# A minibinder against ribosomal protein uL1

The surface covered by this binder lay on large ribosomal subunit protein uL1 from Actinomycetota, whose sequence here may represent a single domain. It combined a helical stretch rich in proline and glycine with neighbouring loops bearing charged side chains. The binder was an 82-residue helical protein.

Target sequence: MANGKRYDNAVKAFDREATFAPNEAVAMSKQLATAKFDETIELVCRLGVDPRKAEEMVRGTVALPSGTGRNVRVAVFAQGEAALQAKEAGADLVGDSDLADEVEKGNFNFDIAIATPEMMPVVGKLGRALGPRGLMPNPKTGTVTDNVAKAVQEFKGGMVEYRTDKFGNVHVPIGKASFDEEALLANFETVIEELQRVKPSGSKGKYLKKVVVSSTMGPGVKVDENTL

Starting binder: MNEELKKQIKNFDADQIYYQAIFFLDVDDEKELEKYAKYFDSEITEALLKTFKKKKDIFPEYKDLIEVGIERLEKLREIQKR

Co-folded model of the target and the binder:
Amino acid sequence: MANGKRYDNAVKAFDREATFAPNEAVAMSKQLATAKFDETIELVCRLGVDPRKAEEMVRGTVALPSGTGRNVRVAVFAQGEAALQAKEAGADLVGDSDLADEVEKGNFNFDIAIATPEMMPVVGKLGRALGPRGLMPNPKTGTVTDNVAKAVQEFKGGMVEYRTDKFGNVHVPIGKASFDEEALLANFETVIEELQRVKPSGSKGKYLKKVVVSSTMGPGVKVDENTL
Amino acid sequence: MNEELKKQIKNFDADQIYYQAIFFLDVDDEKELEKYAKYFDSEITEALLKTFKKKKDIFPEYKDLIEVGIERLEKLREIQKR
């Protein structure tokens, strides 16, 4: 976390309590992305769900029309032919128990993990390491699959996984500060529409409780969720 | 190999239970369970089932998820006996 004069100056120029329309929030988040590197623009939603209730779980994947701009590092837990297919599709790490051992040692040099169904008994033991980081493969998000080559290409090509954390928040990268506003807005709208489409029937009250757009180092920009 | 995995399952902490329960929540039709019946050793299925039943009382904050996991593990066990 790199704070300092740049961050302090951005915060002073910005009313944190104001809410913005989606296009304004995207524009503002780009303006507030003042780091020397190309910052990621992230969408964060606090959902009106209880992530401890089976009927209120929110998770899945969505294809972003403009991609994320990230060099996504993909790890694949697979054996045999599936492992070869993963390598050919461009997976950055491919392995079985050896890869699981590296993860247990604390080596998480990947952004997403994919597993074949046959590897899930091995991967299941990694819940302590992968779970809190949102890296645990899951059938609902397409990260547990027999077709590992397709999954690798999809996630490198702009497919993003979303899931609630233990507090009901969803974090989704929607692009880079260098993306034009239309690209970020298209990605933003796609994620919001997807979250609304998958609203669990058990959800009561206001579903999109808080919607924020931020850069890696910048302050969060509140979106007026009543406009969504 | 199975004995080591069974020991690890027995000692699952809250995070391991939570994320394992979410996995079984998302394996909700019989076709998918039949896939996993091929790959899970029946000993592993039994270890998971025993552990979920014990941990339900230890982690009451996840009781709802754990109960779904128990249901899916019982179905998995039934399939493995066919």

All structures and binding effects described here were computed, and none was measured. Each variant was built on, and compared with, the best design so far, called the baseline. Substituted residues always belong to the binder.

## 1. F40->W

F40, in the loop after helix 3, rested against target P121. Binding was evaluated for F40->W, which was predicted to help, and the variant became the baseline. Tryptophan kept the proline contact and added a hydrogen bond to the backbone of target P117, while binder I44 also reached P121. The indole probably suited this site by combining a flat nonpolar face with a hydrogen-bond donor.

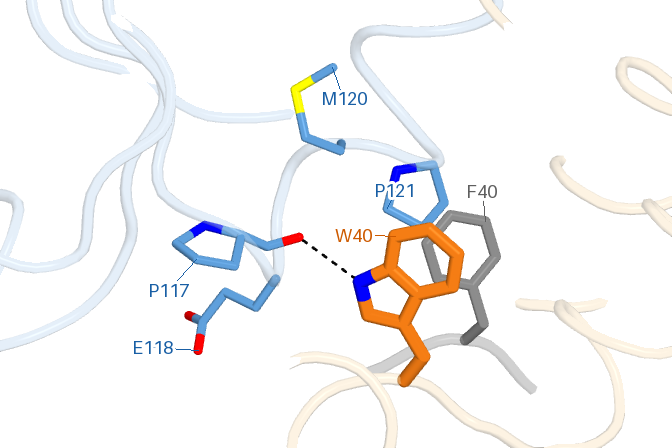
F40->W beside target P117, E118, M120 and P121, with the old side chain gray, the new one orange and target residues blue. In every panel, a dashed line is a polar contact in that particular model; a bond that most other predictions lack is treated as absent in the text.

## 2. Y62->R

Y62, in the loop before helix 5, lay against target R52. With Y62->R, the target was expected to be held far more weakly, and the baseline stood. The variant could not be placed reliably on the target. An aromatic ring can stack with arginine, whereas a second arginine may have repelled it.

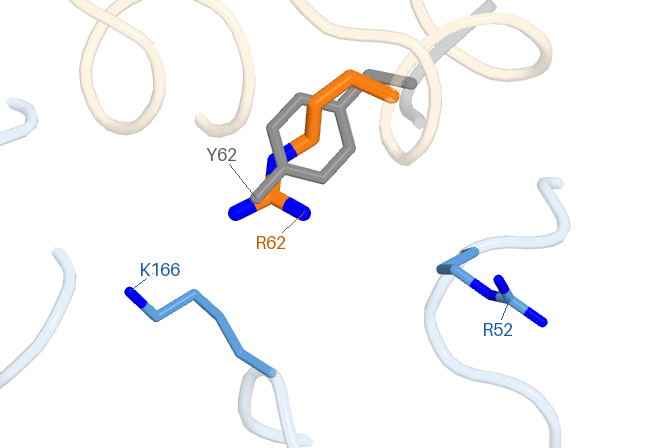
Y62->R near target R52 and K166.

## 3. D26->K

D26 in helix 2 formed a salt bridge with target R59, hydrogen-bonded to N138 and contacted P139 and K140. The predicted outcome of D26->K was a steep decline, and it was discarded. No dependable binding geometry emerged. Charge reversal presumably removed the bridge and brought a positive group close to target R59 and K140.

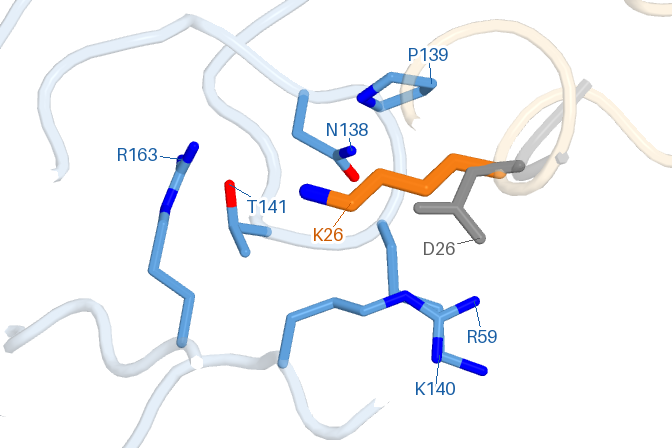
D26->K, overlaid on the earlier design's pose, with target R59, N138, P139 and K140.

## 4. Y39->K

Y39 in helix 3 touched target P117, E118 and D146, hydrogen-bonding to the last. The Y39->K variant performed far better than the baseline in the predictions and replaced it. Lysine lay along target E118 and formed salt bridges with both E118 and D146. Matching this acidic patch with a positive charge apparently outweighed the loss of the ring's contact with proline.

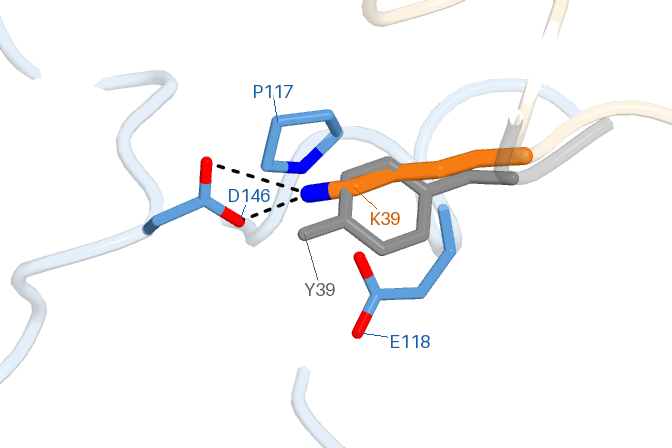
Y39->K with target P117, E118 and D146.

## 5. D15->K

D15 in helix 2 formed a salt bridge with target K166. D15->K left a much weaker predicted binder and was not kept. The lysine touched target P132 instead. Binder Y18 lost its hydrogen bond to the target P51 backbone and its contact with K166, and binder Y62 parted from R52. Replacing attraction with repulsion seemed to unsettle this whole region.

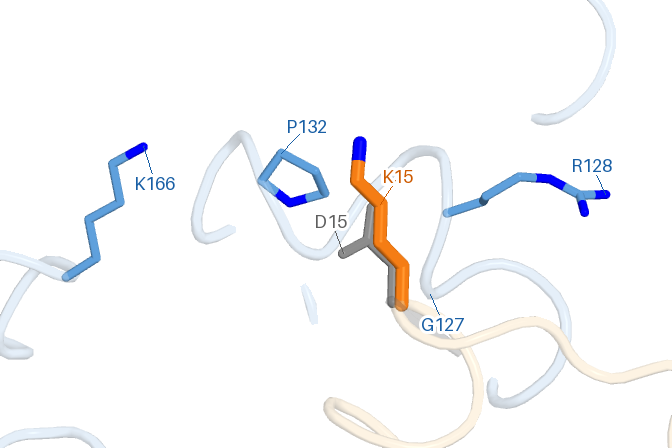
D15->K among target G127, R128, P132 and K166.

## 6. Q20->W + I22->Q + W40->F

In helix 2, Q20 grazed target G124 and I22 rested on M57, while loop residue W40 engaged target P117 and P121. Engineered into the baseline, Q20->W + I22->Q + W40->F greatly loosened modelled binding and was rejected.

W20 covered target M120, P121 and G124, hydrogen-bonding to the G124 backbone, and Q22 still touched M57. F40 contacted target M120 and P121 but lacked the hydrogen bond to P117. Undoing the first variant's gain probably contributed, although the three effects could not be separated.

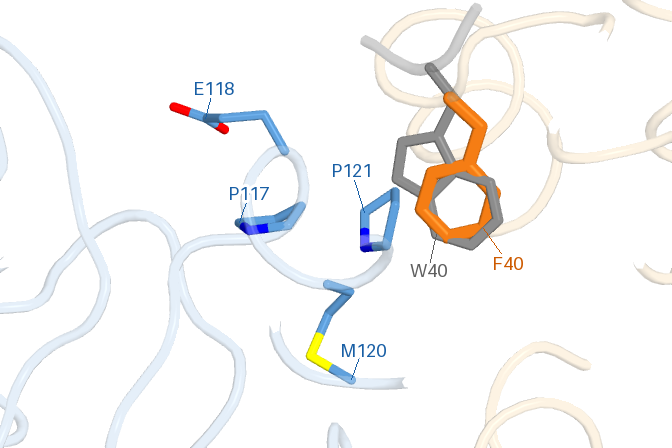
W40->F beside target P117, E118, M120 and P121.

## 7. A21->F + I22->Y + K35->E

A21 in helix 2 had no consistent target contact, its neighbour I22 touched target M57, and K35 in helix 3 lay against target P117. Evaluation of A21->F + I22->Y + K35->E predicted that the set would badly hurt binding, so the baseline remained. The position of the binder became uncertain. Crowding by two new rings, or a negative charge near target D146, could have been responsible.

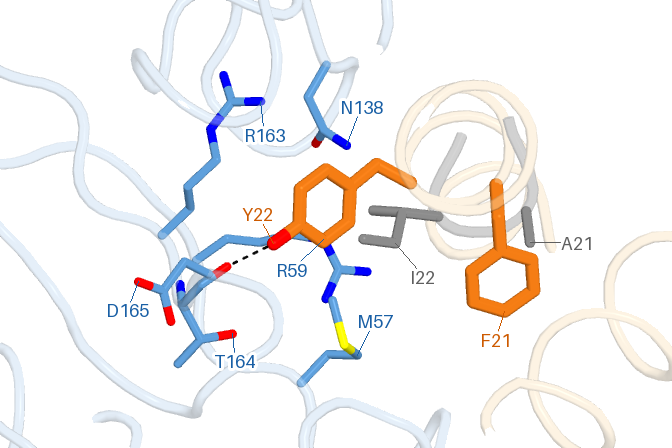
I22->Y and A21->F near target M57, R59, N138 and R163.

## 8. D64->E

D64 in helix 5 hydrogen-bonded to the backbone of target A54. With D64->E, the target was expected to be held about equally tightly, and the substitution was not adopted at this step. The longer side chain gave up that bond and only brushed target R52, K53 and A54. Elsewhere, binder L5 gained target V122 and binder Y19 lost target P132. The hydrogen bond appeared dispensable.

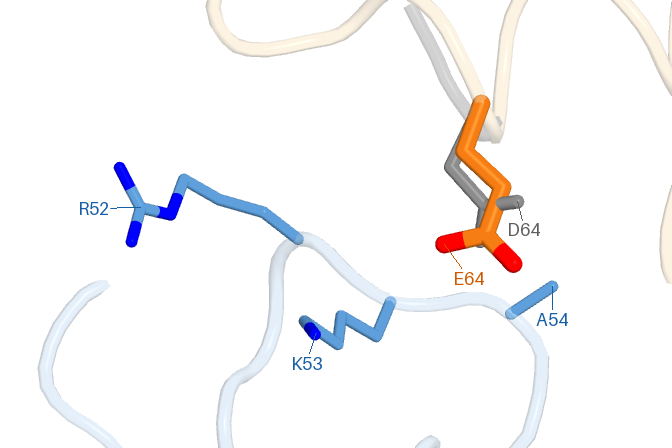
D64->E alongside target R52, K53 and A54.

## 9. E32->M

E32 in helix 3 made no lasting contact with the target. The computed outcome of E32->M was a large decline, and glutamate was retained. Methionine did reach target P139, so the contacts did not explain the loss.

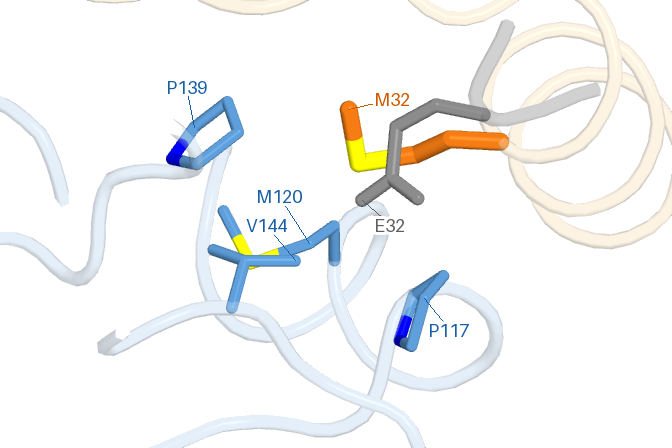
E32->M, with the old binder overlaid on the new pose, near target P117, M120, P139 and V144.

## 10. I22->T

I22 in helix 2 made a nonpolar contact with target M57. The I22->T variant was predicted to perform far worse than the baseline and was dropped. Threonine still touched M57, and binder L5 and F12 gained contacts, but binder D64 came close to the like-charged target E55. The smaller, more polar side chain probably matched methionine less well, as glutamine and tyrosine might also have done.

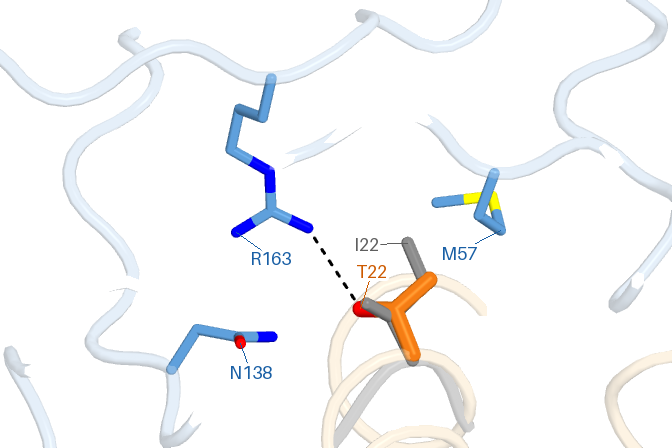
I22->T with target M57, N138 and R163.

## 11. L25->Y + E61->P + L65->N

L25 in helix 2 lay on target A54 and M57, loop residue E61 skimmed target R52, and L65 in helix 5 contacted R52 and A54. L25->Y + E61->P + L65->N yielded a far weaker binder in the model and was set aside.

Y25 touched target A54 and E55 but left M57, and P61 remained marginal. N65 hydrogen-bonded to the target backbone at R52 and A54, while binder D64 lost its bond to A54. The new polar contacts may have been poor compensation for two leucines, but no substitution was tested alone.

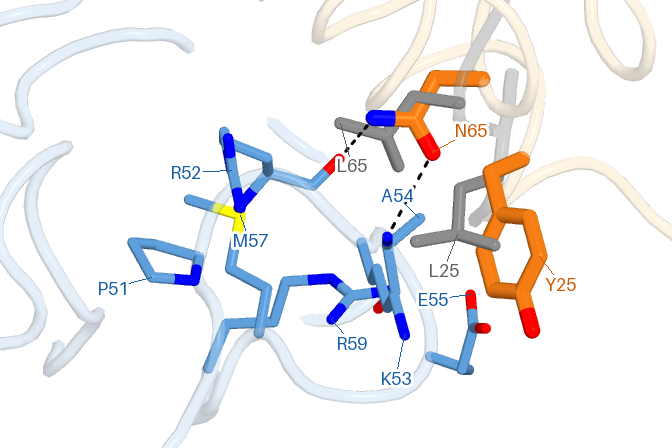
L65->N and L25->Y around target R52, A54, E55 and M57.

## 12. D41->A

D41, in the loop before helix 4, had no persistent target contact. Introduced into the baseline, D41->A sharply loosened predicted binding and was not carried forward. The complex lacked a trustworthy arrangement. With no direct contact to lose, the cause may have been internal: aspartate can cap the start of a helix, which alanine's side chain cannot do.

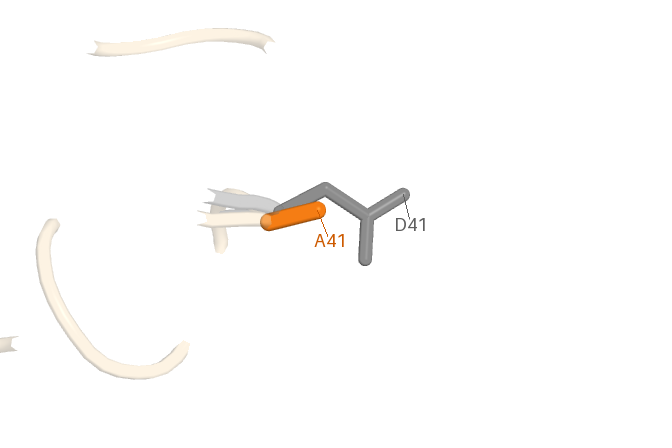
D41->A, overlaid on the earlier design's pose, with no target residue close enough to be drawn.

## 13. K35->F

K35 in helix 3 lay against target P117, and in the starting design it had also formed a salt bridge with D146. Binding was evaluated for K35->F, which was predicted to hurt greatly, leaving the baseline unchanged. No binding mode could be assigned with confidence. Like the earlier glutamate, phenylalanine removed a flexible, positive side chain that plausibly suited this acidic neighbourhood.

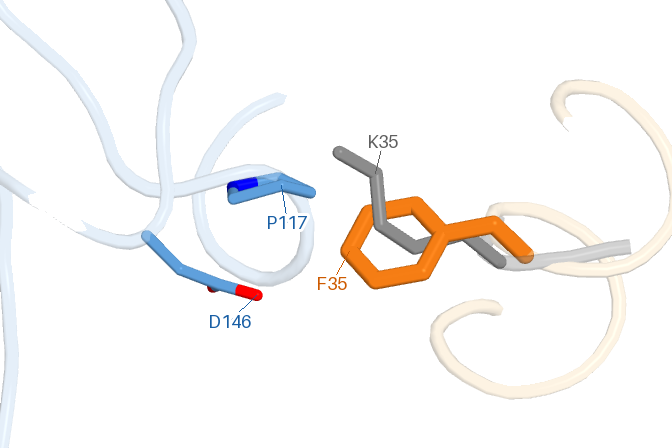
K35->F beside target P117 and D146.

## 14. Q20->F + K63->R + D64->E

Q20 in helix 2 made only glancing contact with target G124. In helix 5, K63 had no regular partner and D64 hydrogen-bonded to the target A54 backbone. With Q20->F + K63->R + D64->E, the target was expected to be held more tightly, and all three entered the baseline.

F20 settled against target M120 and G124, R63 remained unengaged, and E64 sat near the like-charged target E55. Binder L5 gained target V122 and binder D15 gained target R128, while binder Y19 lost its hydrogen bond to the target G131 backbone. Because D64->E alone had been neutral, the added nonpolar coverage at position 20 was a plausible explanation, though it was never isolated.

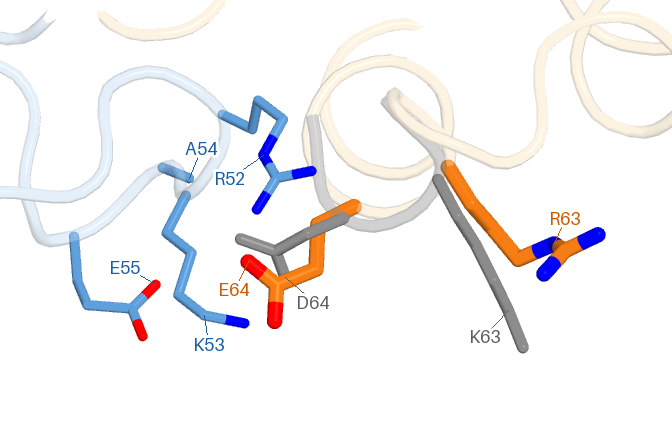
D64->E and K63->R near target R52, K53, A54 and E55.

## 15. Y36->E

Y36 in helix 3 covered target P117 and V144. The predicted result of Y36->E was a severe decline, and tyrosine stayed. The binder no longer had a well-defined placement. Glutamate probably failed to cover these nonpolar residues and brought negative charge toward target E118.

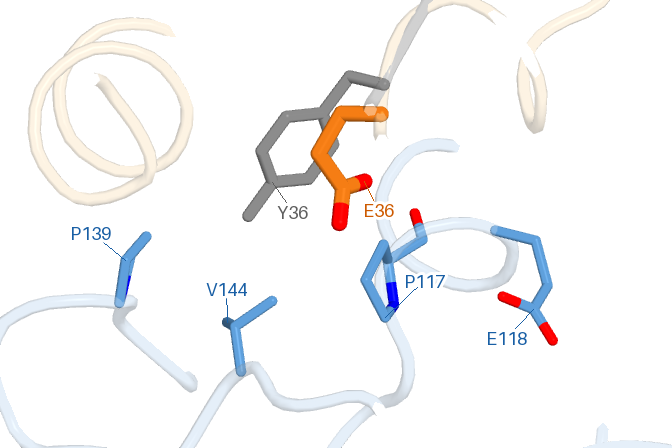
Y36->E, overlaid on the earlier design's pose, with target P117, E118, P139 and V144.

## 16. I22->Y + F23->M + Y36->F

In helix 2, I22 touched target M57 and F23 touched M120 and P139, while Y36 in helix 3 lay on target P117 and V144. The I22->Y + F23->M + Y36->F variant performed far worse than the baseline in the predictions and was rejected.

Y22 spread across target M57, M136, N138 and R163, with a backbone hydrogen bond to N138. M23 kept target M120 and reached V123, M136 and P137, but lost P139. F36 exchanged target V144 for M120, and binder K35 lost target P117. These broader contacts may have displaced a better fit, with no single substitution identifiable as the cause.

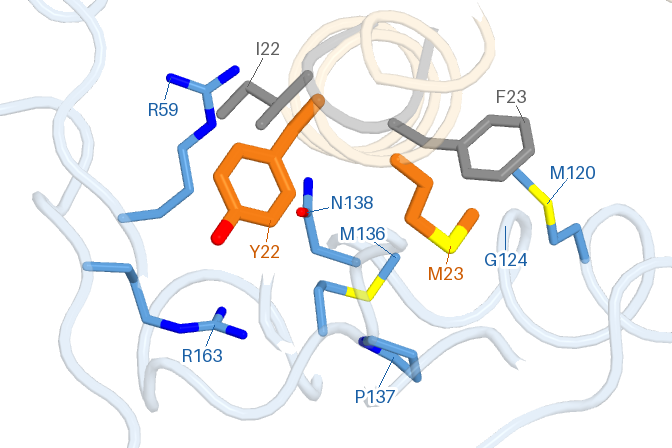
I22->Y and F23->M among target M120, M136, P137, N138 and R163.

## 17. D41->S

Loop residue D41 had no stable partner on the target. D41->S left a roughly equal predicted binder, and the baseline was kept. Serine likewise made no sustained contact. Its tolerance, unlike that of alanine, suggested that a small hydrogen-bonding side chain mattered more than charge, consistent with helix capping.

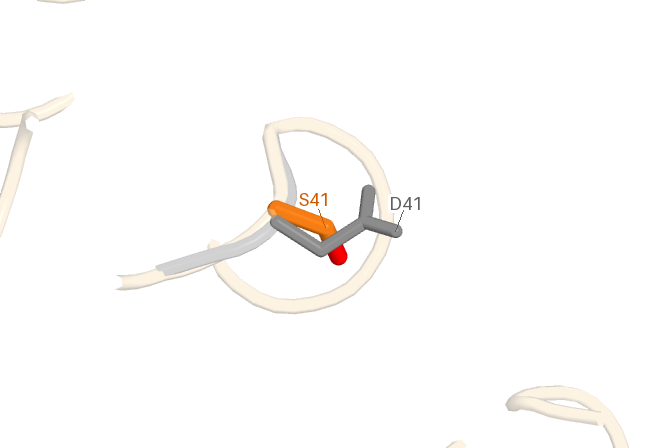
D41->S, with no target residue close enough to be drawn.

## The final design and what the target favored

The best design was variant 14, carrying Q20->F + Y39->K + F40->W + K63->R + D64->E. It was predicted to bind far better than the starting design, with a confidently modelled interface.

Final binder: MNEELKKQIKNFDADQIYYFAIFFLDVDDEKELEKYAKKWDSEITEALLKTFKKKKDIFPEYRELIEVGIERLEKLREIQKR

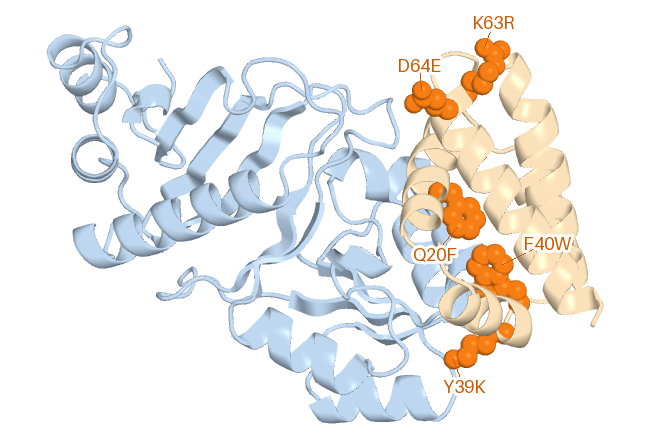
The final complex, with the target pale blue, the binder pale orange and side chains that differ from the start as orange spheres.

The predictions favored charges matched to each patch: acidic binder residues at 15 and 26, facing target K166 and R59, and lysine at 39, facing target E118 and D146. Lysine was also preferred at nearby binder position 35.

Nonpolar and aromatic side chains carried much of the remaining interface. The predictions favored binder W40 at target P117 and P121, Y36 over P117 and V144, I22 against M57, and Y62 against R52. Support for binder F20, F23, L25 and L65 was less direct, since those positions changed only in combination.

The predictions argued against reversing salt-bridging charges, replacing the contacting tyrosines at 36 and 62 with charged residues, and making position 22 polar. Residues without target contacts also needed care: the binder fared better with glutamate than methionine at 32, and with aspartate or serine than alanine at 41. Additional contacts alone did not ensure better predicted binding.